# Editing an antibody Fv against exodeoxyribonuclease 7 small subunit

The target was exodeoxyribonuclease 7 small subunit from Microbacteriaceae.

Target sequence: MASTPSTSRVSPGDAPTAGASTAGVSELSYEQARDELIRVVNDLEQGSSTLEQSLALWERGEALARRCEEWLIGAKARLDAARSASLSAANPGA

Starting Fv, numbered sequentially along each chain: VH: EVQLVQSGAEVKKPGSSVKVSCKASGYDFTVSFIHWVRQAPGQGLEWIGYILPVIDRTKYAQKFQGRVTLTSDKSTSTAYMELSSLRSEDTAVYYCARLTMSYRVFGVWGQGTTVTVSS VL: DIQMTQSPSSLSASVGDRVTITCRASEHINNRLSWYQQKPGKVPKLLIYNADSLEEGVPSRFSGSGSGTDFTLTISSLQPEDVATYYCQHNLGFPFTFGQGTRLEIK

This is the structural model for those sequences.
């Protein structure tokens, strides 16, 4: 490599790590995601963050909100399935 | 595509309450903030508060604390703003607006609901 | 709360003029500033986000600049349809406060 080594691309982690601010969100329970989302929103309300901190908070907040929705959709689906099974059992010979 | 459609105009007496609806379509209602903003005749835009429906998180401007209640119904994708103890200075157009996380701006606004408070 | 102050509060200009509206934040807000246009009898419409990014569908005669506390909206060549009140708003964190507005008229 004959190009000047003083330029450039020095950090192996410089690539957009889209998951850095959202690490671990996919593993959270509903209550964990909700409680953290409340904290993220509170931090945004205080307005004390740098640009980078604010961007990270917004990104993590979006991921947490979608995690909460994922749980709610899943709970609704389980409820709807139970209701359908109950209706089938209550009316088997219709 | 993305729309916010608000309930119709209201005429109210001082001391009463008003509840304005904001029905959303074309996006993930549950995970987006819905903000409420009002505009008195001939005046600028005044922020009232927000709701994040997925967790029913609300925040109100200090001026409205104690008189405003923001709610949502996720099954109908509808947000509500209720303002109590109405005064003549509450006469305004009330807007709902969607805040997108990626832009952090009010990209979609409802058409507005005129609330007139008169004796 | 972060206060947003616009200048001027109103102005009159001729078609084809370059128009400049300014907005000052009471605290450093980085580039978390947006501009809205509200035409008479209409709802507010987003023009600019992140201080200088043009919203899709907005004419290229609109531009934004600034960072920190001082921001500018520029209309390079005023058109008759640009008659409106213009608002700045910060979106660094809650509450998102608005400037008081700048009413723009055609001479």
């Amino acid at each position: 490599m004959a190009s000047t080594p003083s330029t450039s691309r020095v950090s192996p982690g410089d690539a957009p790590t889209a998951g850095a601010s959202t690490a671990g969100v996919s593993e959270l329970s509903y209550e964990q995601a909700r409680d953290e989302l409340i904290r993220v929103v509170n931090d945004l309300e205080q307005g004390s963050s740098t640009l980078e901190q604010s961007l990270a908070l917004w990104e993590r907040g979006e991921a947490l909100a979608r995690r909460c929705e994922e749980w709610l959709i899943g709970a609704k689906a389980r409820l709807d399935a139970a209701r359908s099974a109950s209706l089938s059992a209550a009316n088997p010979g219709a | 595509e993305v729309q916010l459609v608000q309930s119709g105009a209201e005429v109210k007496k001082p001391g009463s309450s008003v509840k304005v609806s904001c029905k959303a379509s074309g996006y993930d209602f549950t995970v987006s903030f819905i903000h409420w903003v009002r505009q008195a005749p001939g005046q600028g835009l005044e922020w009232i508060g927000y709701i994040l429906p997925v967790i029913d998180r609300t925040k109100y401007a200090q001026k409205f604390q104690g008189r405003v209640t923001l709610t949502s119904d996720k099954s109908t994708s509808t947000a509500y703003m209720e303002l109590s103890s109405l005064r003549s200075e509450d006469t305004a157009v009330y807007y709902c607006a969607r805040l997108t996380m990626s832009y952090r701006v009010f990209g979609v606004w409802g058409q507005g609901t005129t609330v007139t408070v008169s004796s | 709360d972060i206060q947003m102050t616009q200048s001027p509060s109103s102005l009159s200009a001729s078609v084809g003029d370059r128009v400049t509206i300014t907005c000052r934040a009471s605290e450093h807000i980085n580039n978390r500033l947006s501009w809205y246009q509200q035409k008479p009898g209409k709802v507010p419409k987003l023009l600019i986000y992140n201080a200088d990014s043009l919203e899709e569908g907005v004419p290229s005669r609109f531009s934004g600049s600034g960072s920190g506390t001082d921001f500018t909206l520029t209309i390079s060549s005023l058109q008759p349809e640009d008659v409106a009140t213009y608002y700045c708003q910060h979106n660094l964190g809650f509450p998102f406060t608005f400037g008081q507005g700048t009413r723009l008229e055609i001479k």

All structures and binding effects below were computed, and none was measured in an experiment.

## VH R104L

VH R104, in CDR-H3, lay against target W58. Grafting R104L onto the starting sequence left its predicted grip about the same, and the edit was not kept. Leucine also met W58, suggesting that this contact did not require a positive charge.

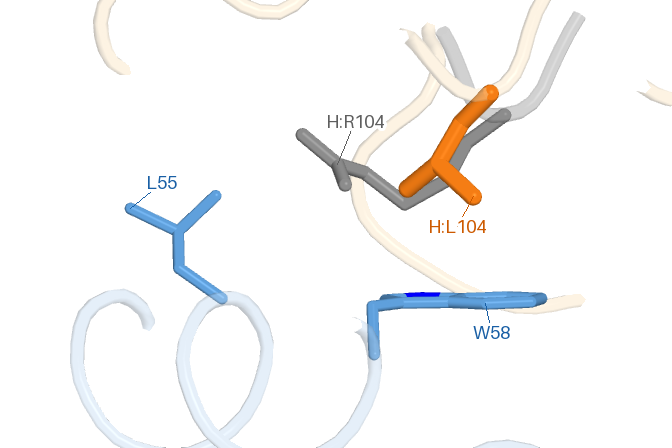
VH R104L beside target L55 and W58, with the old side chain gray, the new one orange and target residues blue. Only one of the repeated predictions is pictured each time, with dashes for its possible hydrogen bonds; the text counts only contacts that most of the models share.

## VL N30L/R32K

VL N30 and R32, in CDR-L1, both touched target L51. The mutant was predicted to bind more loosely than the parent sequence and was dropped. VL L30 reached target L51 and L55, while VL K32 touched only L55. The added hydrophobic contact offered no clear reason for the decline.

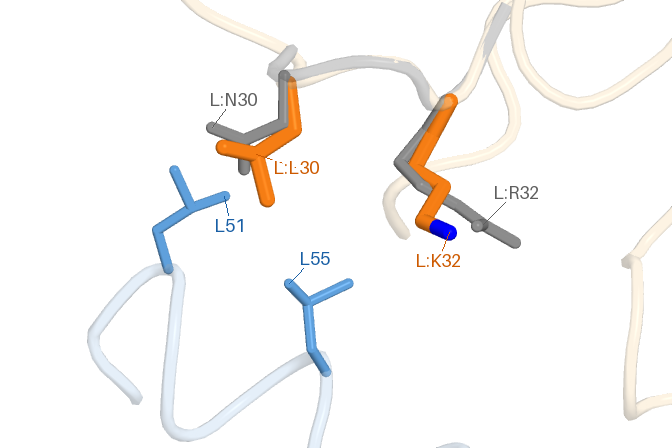
VL N30L/R32K near target L51 and L55, with the old binder laid onto the new pose.

## VH L52E/L99Y

VH L52 in CDR-H2 rested on target L37, and VH L99 in CDR-H3 on target W58. Following L52E/L99Y, the modelled complex was far less stable, and the pair was discarded. No reliable pose emerged. A carboxylate on a hydrophobic patch or crowding by tyrosine could have been responsible.

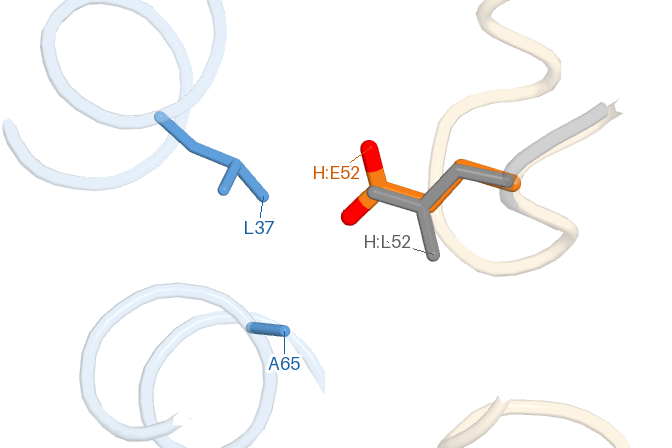
VH L52E near target L37 and A65, with the mutant laid onto the parent's pose.

## VH L52P/I55Y

VH L52 touched target L37, and its loop neighbour VH I55 touched target R34, L37 and C68. Introducing L52P/I55Y greatly loosened the predicted grip, so the parent sequence stayed. The mutant could not be placed with confidence. Proline may have distorted CDR-H2, or tyrosine may have been too bulky.

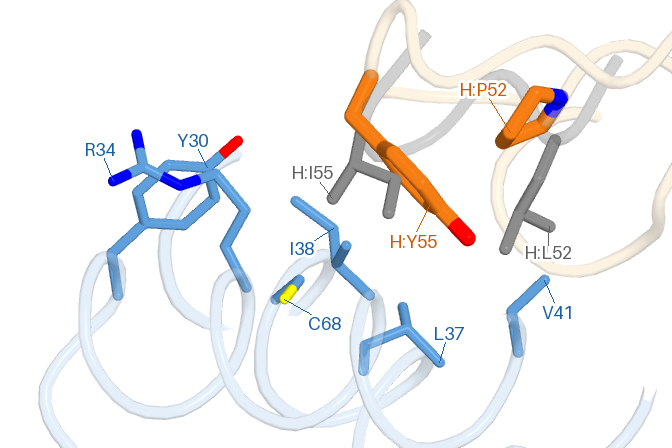
VH L52P/I55Y laid onto the parent's pose, with target Y30, R34, L37, I38, V41 and C68.

## VH L52F/R57K

VH L52 sat on target L37, while VH R57 lay along target V41, hydrogen-bonded to N42 and formed a salt bridge with E45. Predicted binding was on par with the parent sequence, which was retained. In a shifted pose, VH F52 covered target L37, I38 and V41. VH K57 kept the hydrogen bond but touched E45 without a salt bridge. Broader packing may have offset that loss.

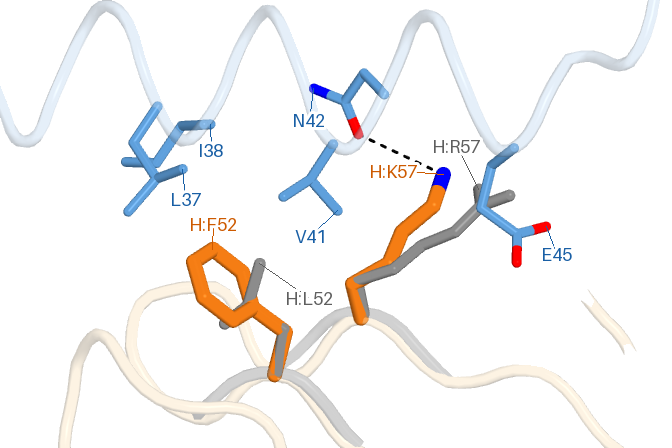
VH L52F/R57K with target L37, I38, V41, N42 and E45, the old binder laid onto the new pose.

## VH T30R/Y50H

VH T30 in CDR-H1 grazed target E69, and VH Y50 in CDR-H2 hydrogen-bonded to target E45. Following T30R/Y50H, the computed complex was less stable, and neither edit was kept. VH R30 found no lasting partner despite the nearby glutamate, and VH H50 only brushed E45. Histidine was perhaps too short to replace tyrosine's hydrogen bond, though its effect was not isolated.

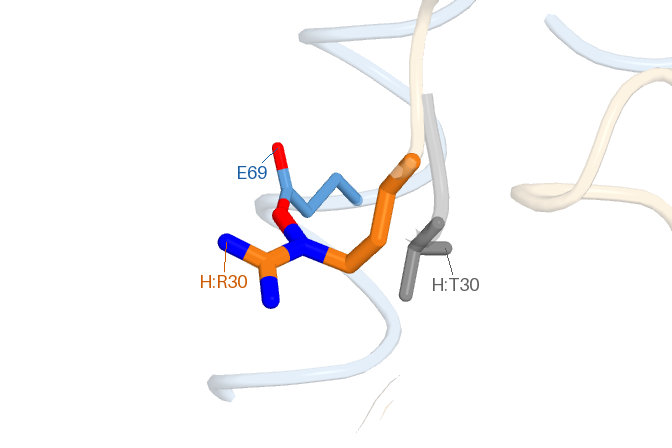
VH T30R beside target E69.

## VH V54I / VL R32Q

VH V54 in CDR-H2 contacted target A65, C68 and E69, and VL R32 contacted target L51. Grafting both edits onto the parent sequence improved its predicted grip, and both were carried forward. VH I54 lay against target C68 and E69, VL Q32 skimmed target L51 and L55, and VH T30 gained a hydrogen bond to target E69. That bond, or the removal of a charge beside the leucines, may have helped.

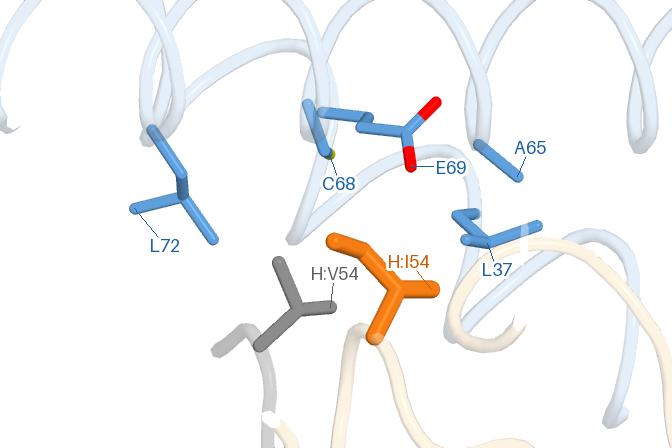
VH V54I among target L37, A65, C68, E69 and L72.

## VL F94Y

VL F94, in CDR-L3, rested against target E45 and W58. The F94Y mutant was predicted to bind less tightly than the parent sequence and was set aside. Tyrosine kept the same partners, so the contacts did not explain the result. Its hydroxyl may have been costly to bury.

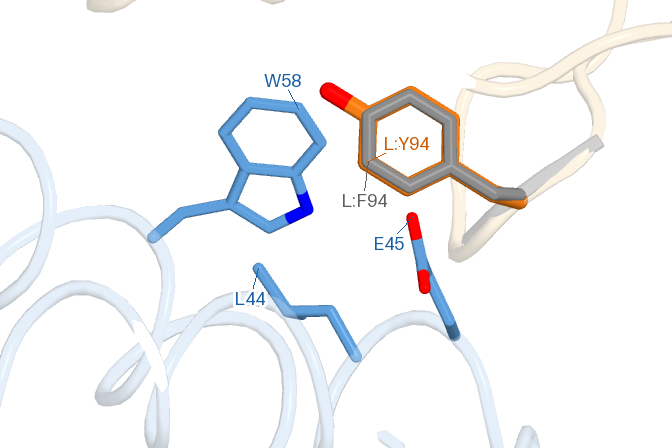
VL F94Y with target L44, E45 and W58.

## VH D28T/S102K

VH D28 in CDR-H1 formed a salt bridge with target R66 but also pressed against the like-charged E69. VH S102 in CDR-H3 grazed target E62. Following D28T/S102K, the modelled complex was more stable, and this mutant became the parent sequence. VH T28 still touched E69, without the bridge to R66, and VH K102 made no persistent contact. Relief of repulsion may have outweighed the lost bridge, although lysine's charge could also have suited this acidic stretch.

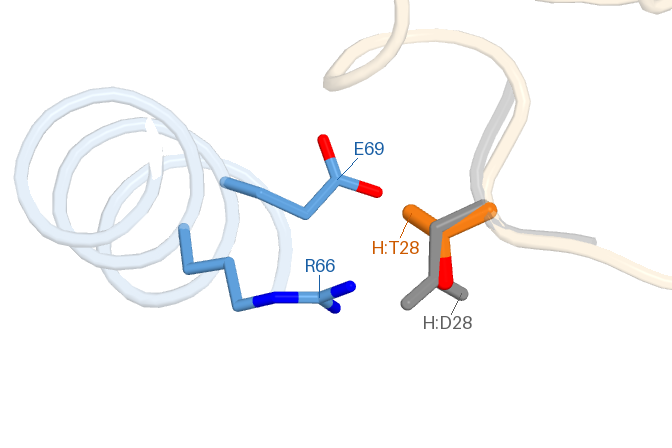
VH D28T beside target R66 and E69.

## VH I54V/R104L

VH I54 now touched target A65, C68 and E69, and VH R104 touched target W58. Adding I54V/R104L loosened the predicted grip, and the pair was dropped. Both positions kept their partners. Elsewhere, gains included a salt bridge from VH K59 to target E45, but VH T28, VH I55 and VL N30 lost their packing against target E69, I38 and L51, respectively. These scattered losses may have outweighed the gains.

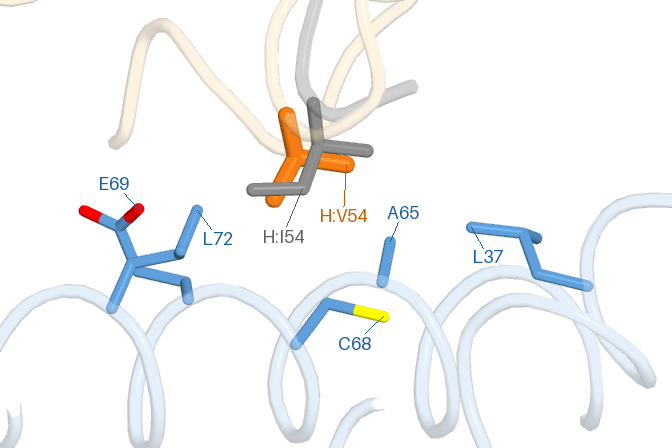
VH I54V among target L37, A65, C68, E69 and L72.

## VH L99T/R104N

VH L99 and R104 both leaned on target W58. The mutant was predicted to bind far more weakly than the parent sequence and was discarded. VH N104 still reached W58, but VH T99 had no stable contact. Packing also disappeared between VH L52 and target L37, VL L92 and target L51, and VL F94 and target L44. Smaller, polar side chains probably covered the tryptophan poorly and unsettled the surrounding interface.

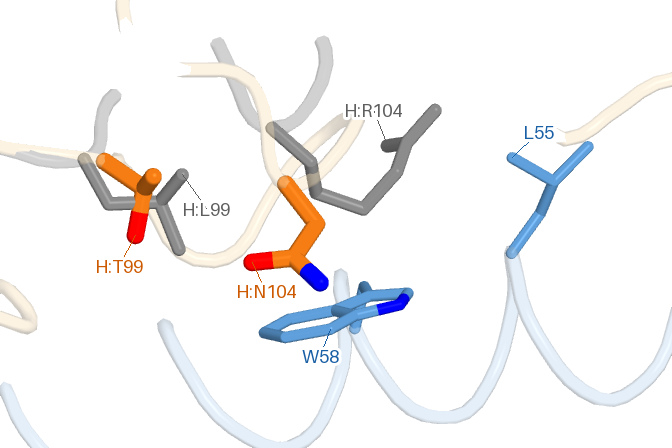
VH L99T/R104N beside target L55 and W58.

## VH V31Q/R104M

VH V31 in CDR-H1 sat against target A65, R66 and E69, and VH R104 against target W58. Following V31Q/R104M, the predicted complex was far less stable, and the parent sequence stood. There was no trustworthy pose from which to read contacts. Glutamine may have fitted poorly where compact valine met the helix, but methionine could not be ruled out.

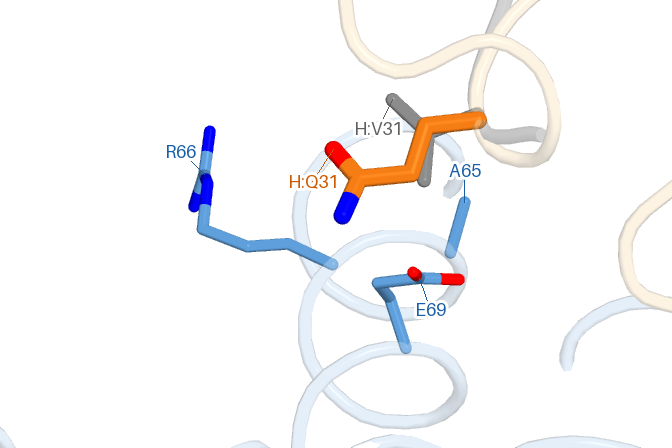
VH V31Q with target A65, R66 and E69.

## VH R104I / VL N30T

VH R104 contacted target W58, and VL N30 contacted target L51. Grafting these edits onto the parent sequence weakened its computed grip, so neither was kept. VH I104 reached target L55 and W58, while VL T30 only skimmed target S49 and L51. New contacts included a hydrogen bond from VL Q32 to target S54, but VL L92 and F94 lost target L51 and L44, respectively. Poorer light-chain packing was a plausible cause.

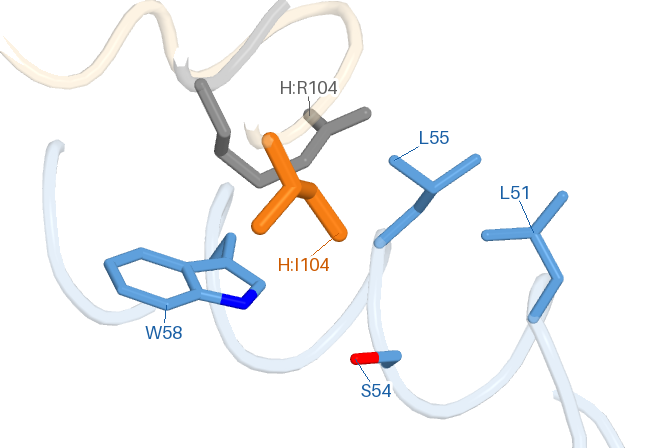
VH R104I with target L51, S54, L55 and W58.

## VH I54V

VH I54, against target A65, C68 and E69, was returned to valine alone. Predicted binding roughly matched the parent sequence, and isoleucine stayed. Valine held the same partners, although VH I55 lost target I38. This suggested that the earlier gain owed more to VL R32Q, and that the I54V/R104L decline involved VH R104L, despite its neutral result in the starting sequence.

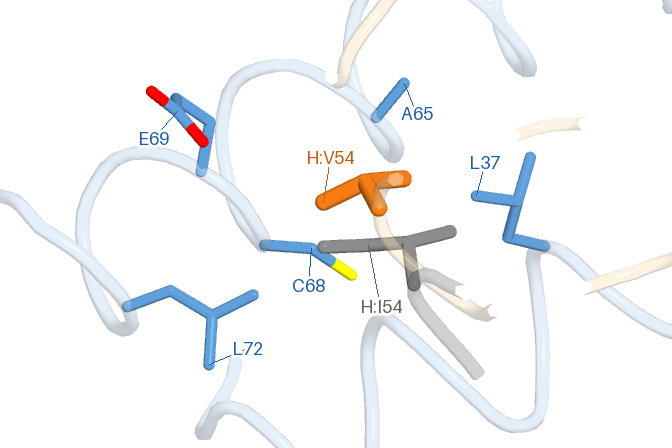
VH I54V beside target L37, A65, C68, E69 and L72.

## VL N30H

VL N30 lay against target L51. Following N30H, the modelled complex was more stable, and the edit was carried forward. Histidine also met L51, while VL L92 lost its contact there. The contacts alone did not account for the gain, but a flat ring may have covered the leucine better while remaining polar.

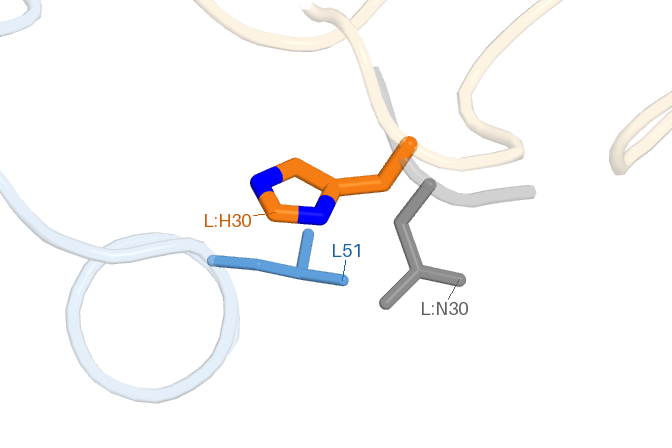
VL N30H beside target L51.

## VH M101N / VL N91S

VH M101 in CDR-H3 touched target W58 and E62, whereas VL N91 in CDR-L3 had no regular target partner. Adding both edits left the predicted grip essentially unchanged, and neither was adopted. VH N101 kept both contacts and VL S91 gained none, suggesting that methionine was not essential.

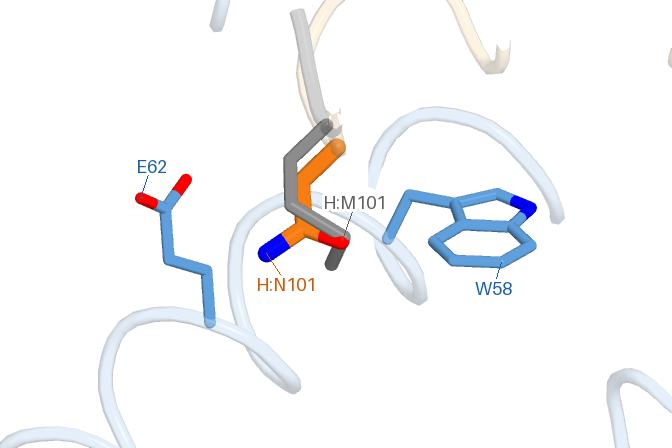
VH M101N with target W58 and E62.

## VH S32H/M101N

VH S32 in CDR-H1 made no consistent target contact, and VH M101 touched target W58 and E62. The mutant was expected to bind about as well as the parent sequence, which was retained. VH H32 brushed target R66, and VH N101 kept only target E62. Both positions appeared to tolerate these changes.

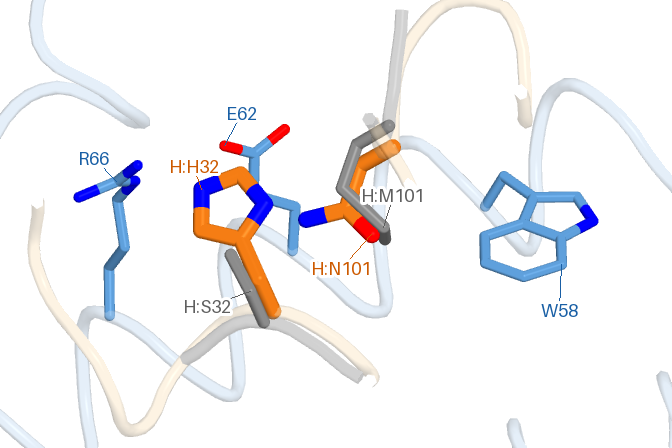
VH S32H/M101N with target W58, E62 and R66.

## The resulting Fv

The best design carried VH D28T/V54I/S102K and VL N30H/R32Q. It was predicted to bind far better than the starting Fv, with a confidently modelled interface.

Final sequence: VH: EVQLVQSGAEVKKPGSSVKVSCKASGYTFTVSFIHWVRQAPGQGLEWIGYILPIIDRTKYAQKFQGRVTLTSDKSTSTAYMELSSLRSEDTAVYYCARLTMKYRVFGVWGQGTTVTVSS VL: DIQMTQSPSSLSASVGDRVTITCRASEHIHNQLSWYQQKPGKVPKLLIYNADSLEEGVPSRFSGSGSGTDFTLTISSLQPEDVATYYCQHNLGFPFTFGQGTRLEIK

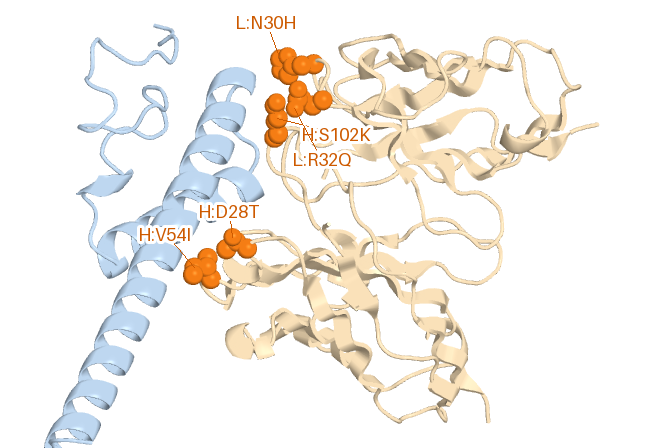
The whole final complex, with the target pale blue, the binder pale orange and side chains that differ from the start as orange spheres.

## What this target wanted from a binder

The predictions favored hydrophobic cover for target W58, supplied by VH F33 and L99 and VL F94 and F96. Beside them, VH 101 tolerated asparagine, while no mutant replacing VH R104 improved on its parent. Target L37 and I38 suited nonpolar residues at VH 52 and 55, and the helix from target A65 to E69 suited compact ones: valine at VH 31 and valine or isoleucine at VH 54.

The favored polar contacts joined VH Y50 and R57 to target E45, VH R57 to target N42, and VH T30 to target E69. The best design had a neutral VH 28 near target E69, introduced together with VH K102, and placed VL H30 and Q32 beside target L51.

The predictions argued against a hydroxyl on VL F94. The largest losses came with glutamate or proline at VH 52, tyrosine at VH 55, tyrosine or threonine at VH 99, glutamine at VH 31, and asparagine or methionine at VH 104. All of these were tried in pairs, so their individual costs remained uncertain.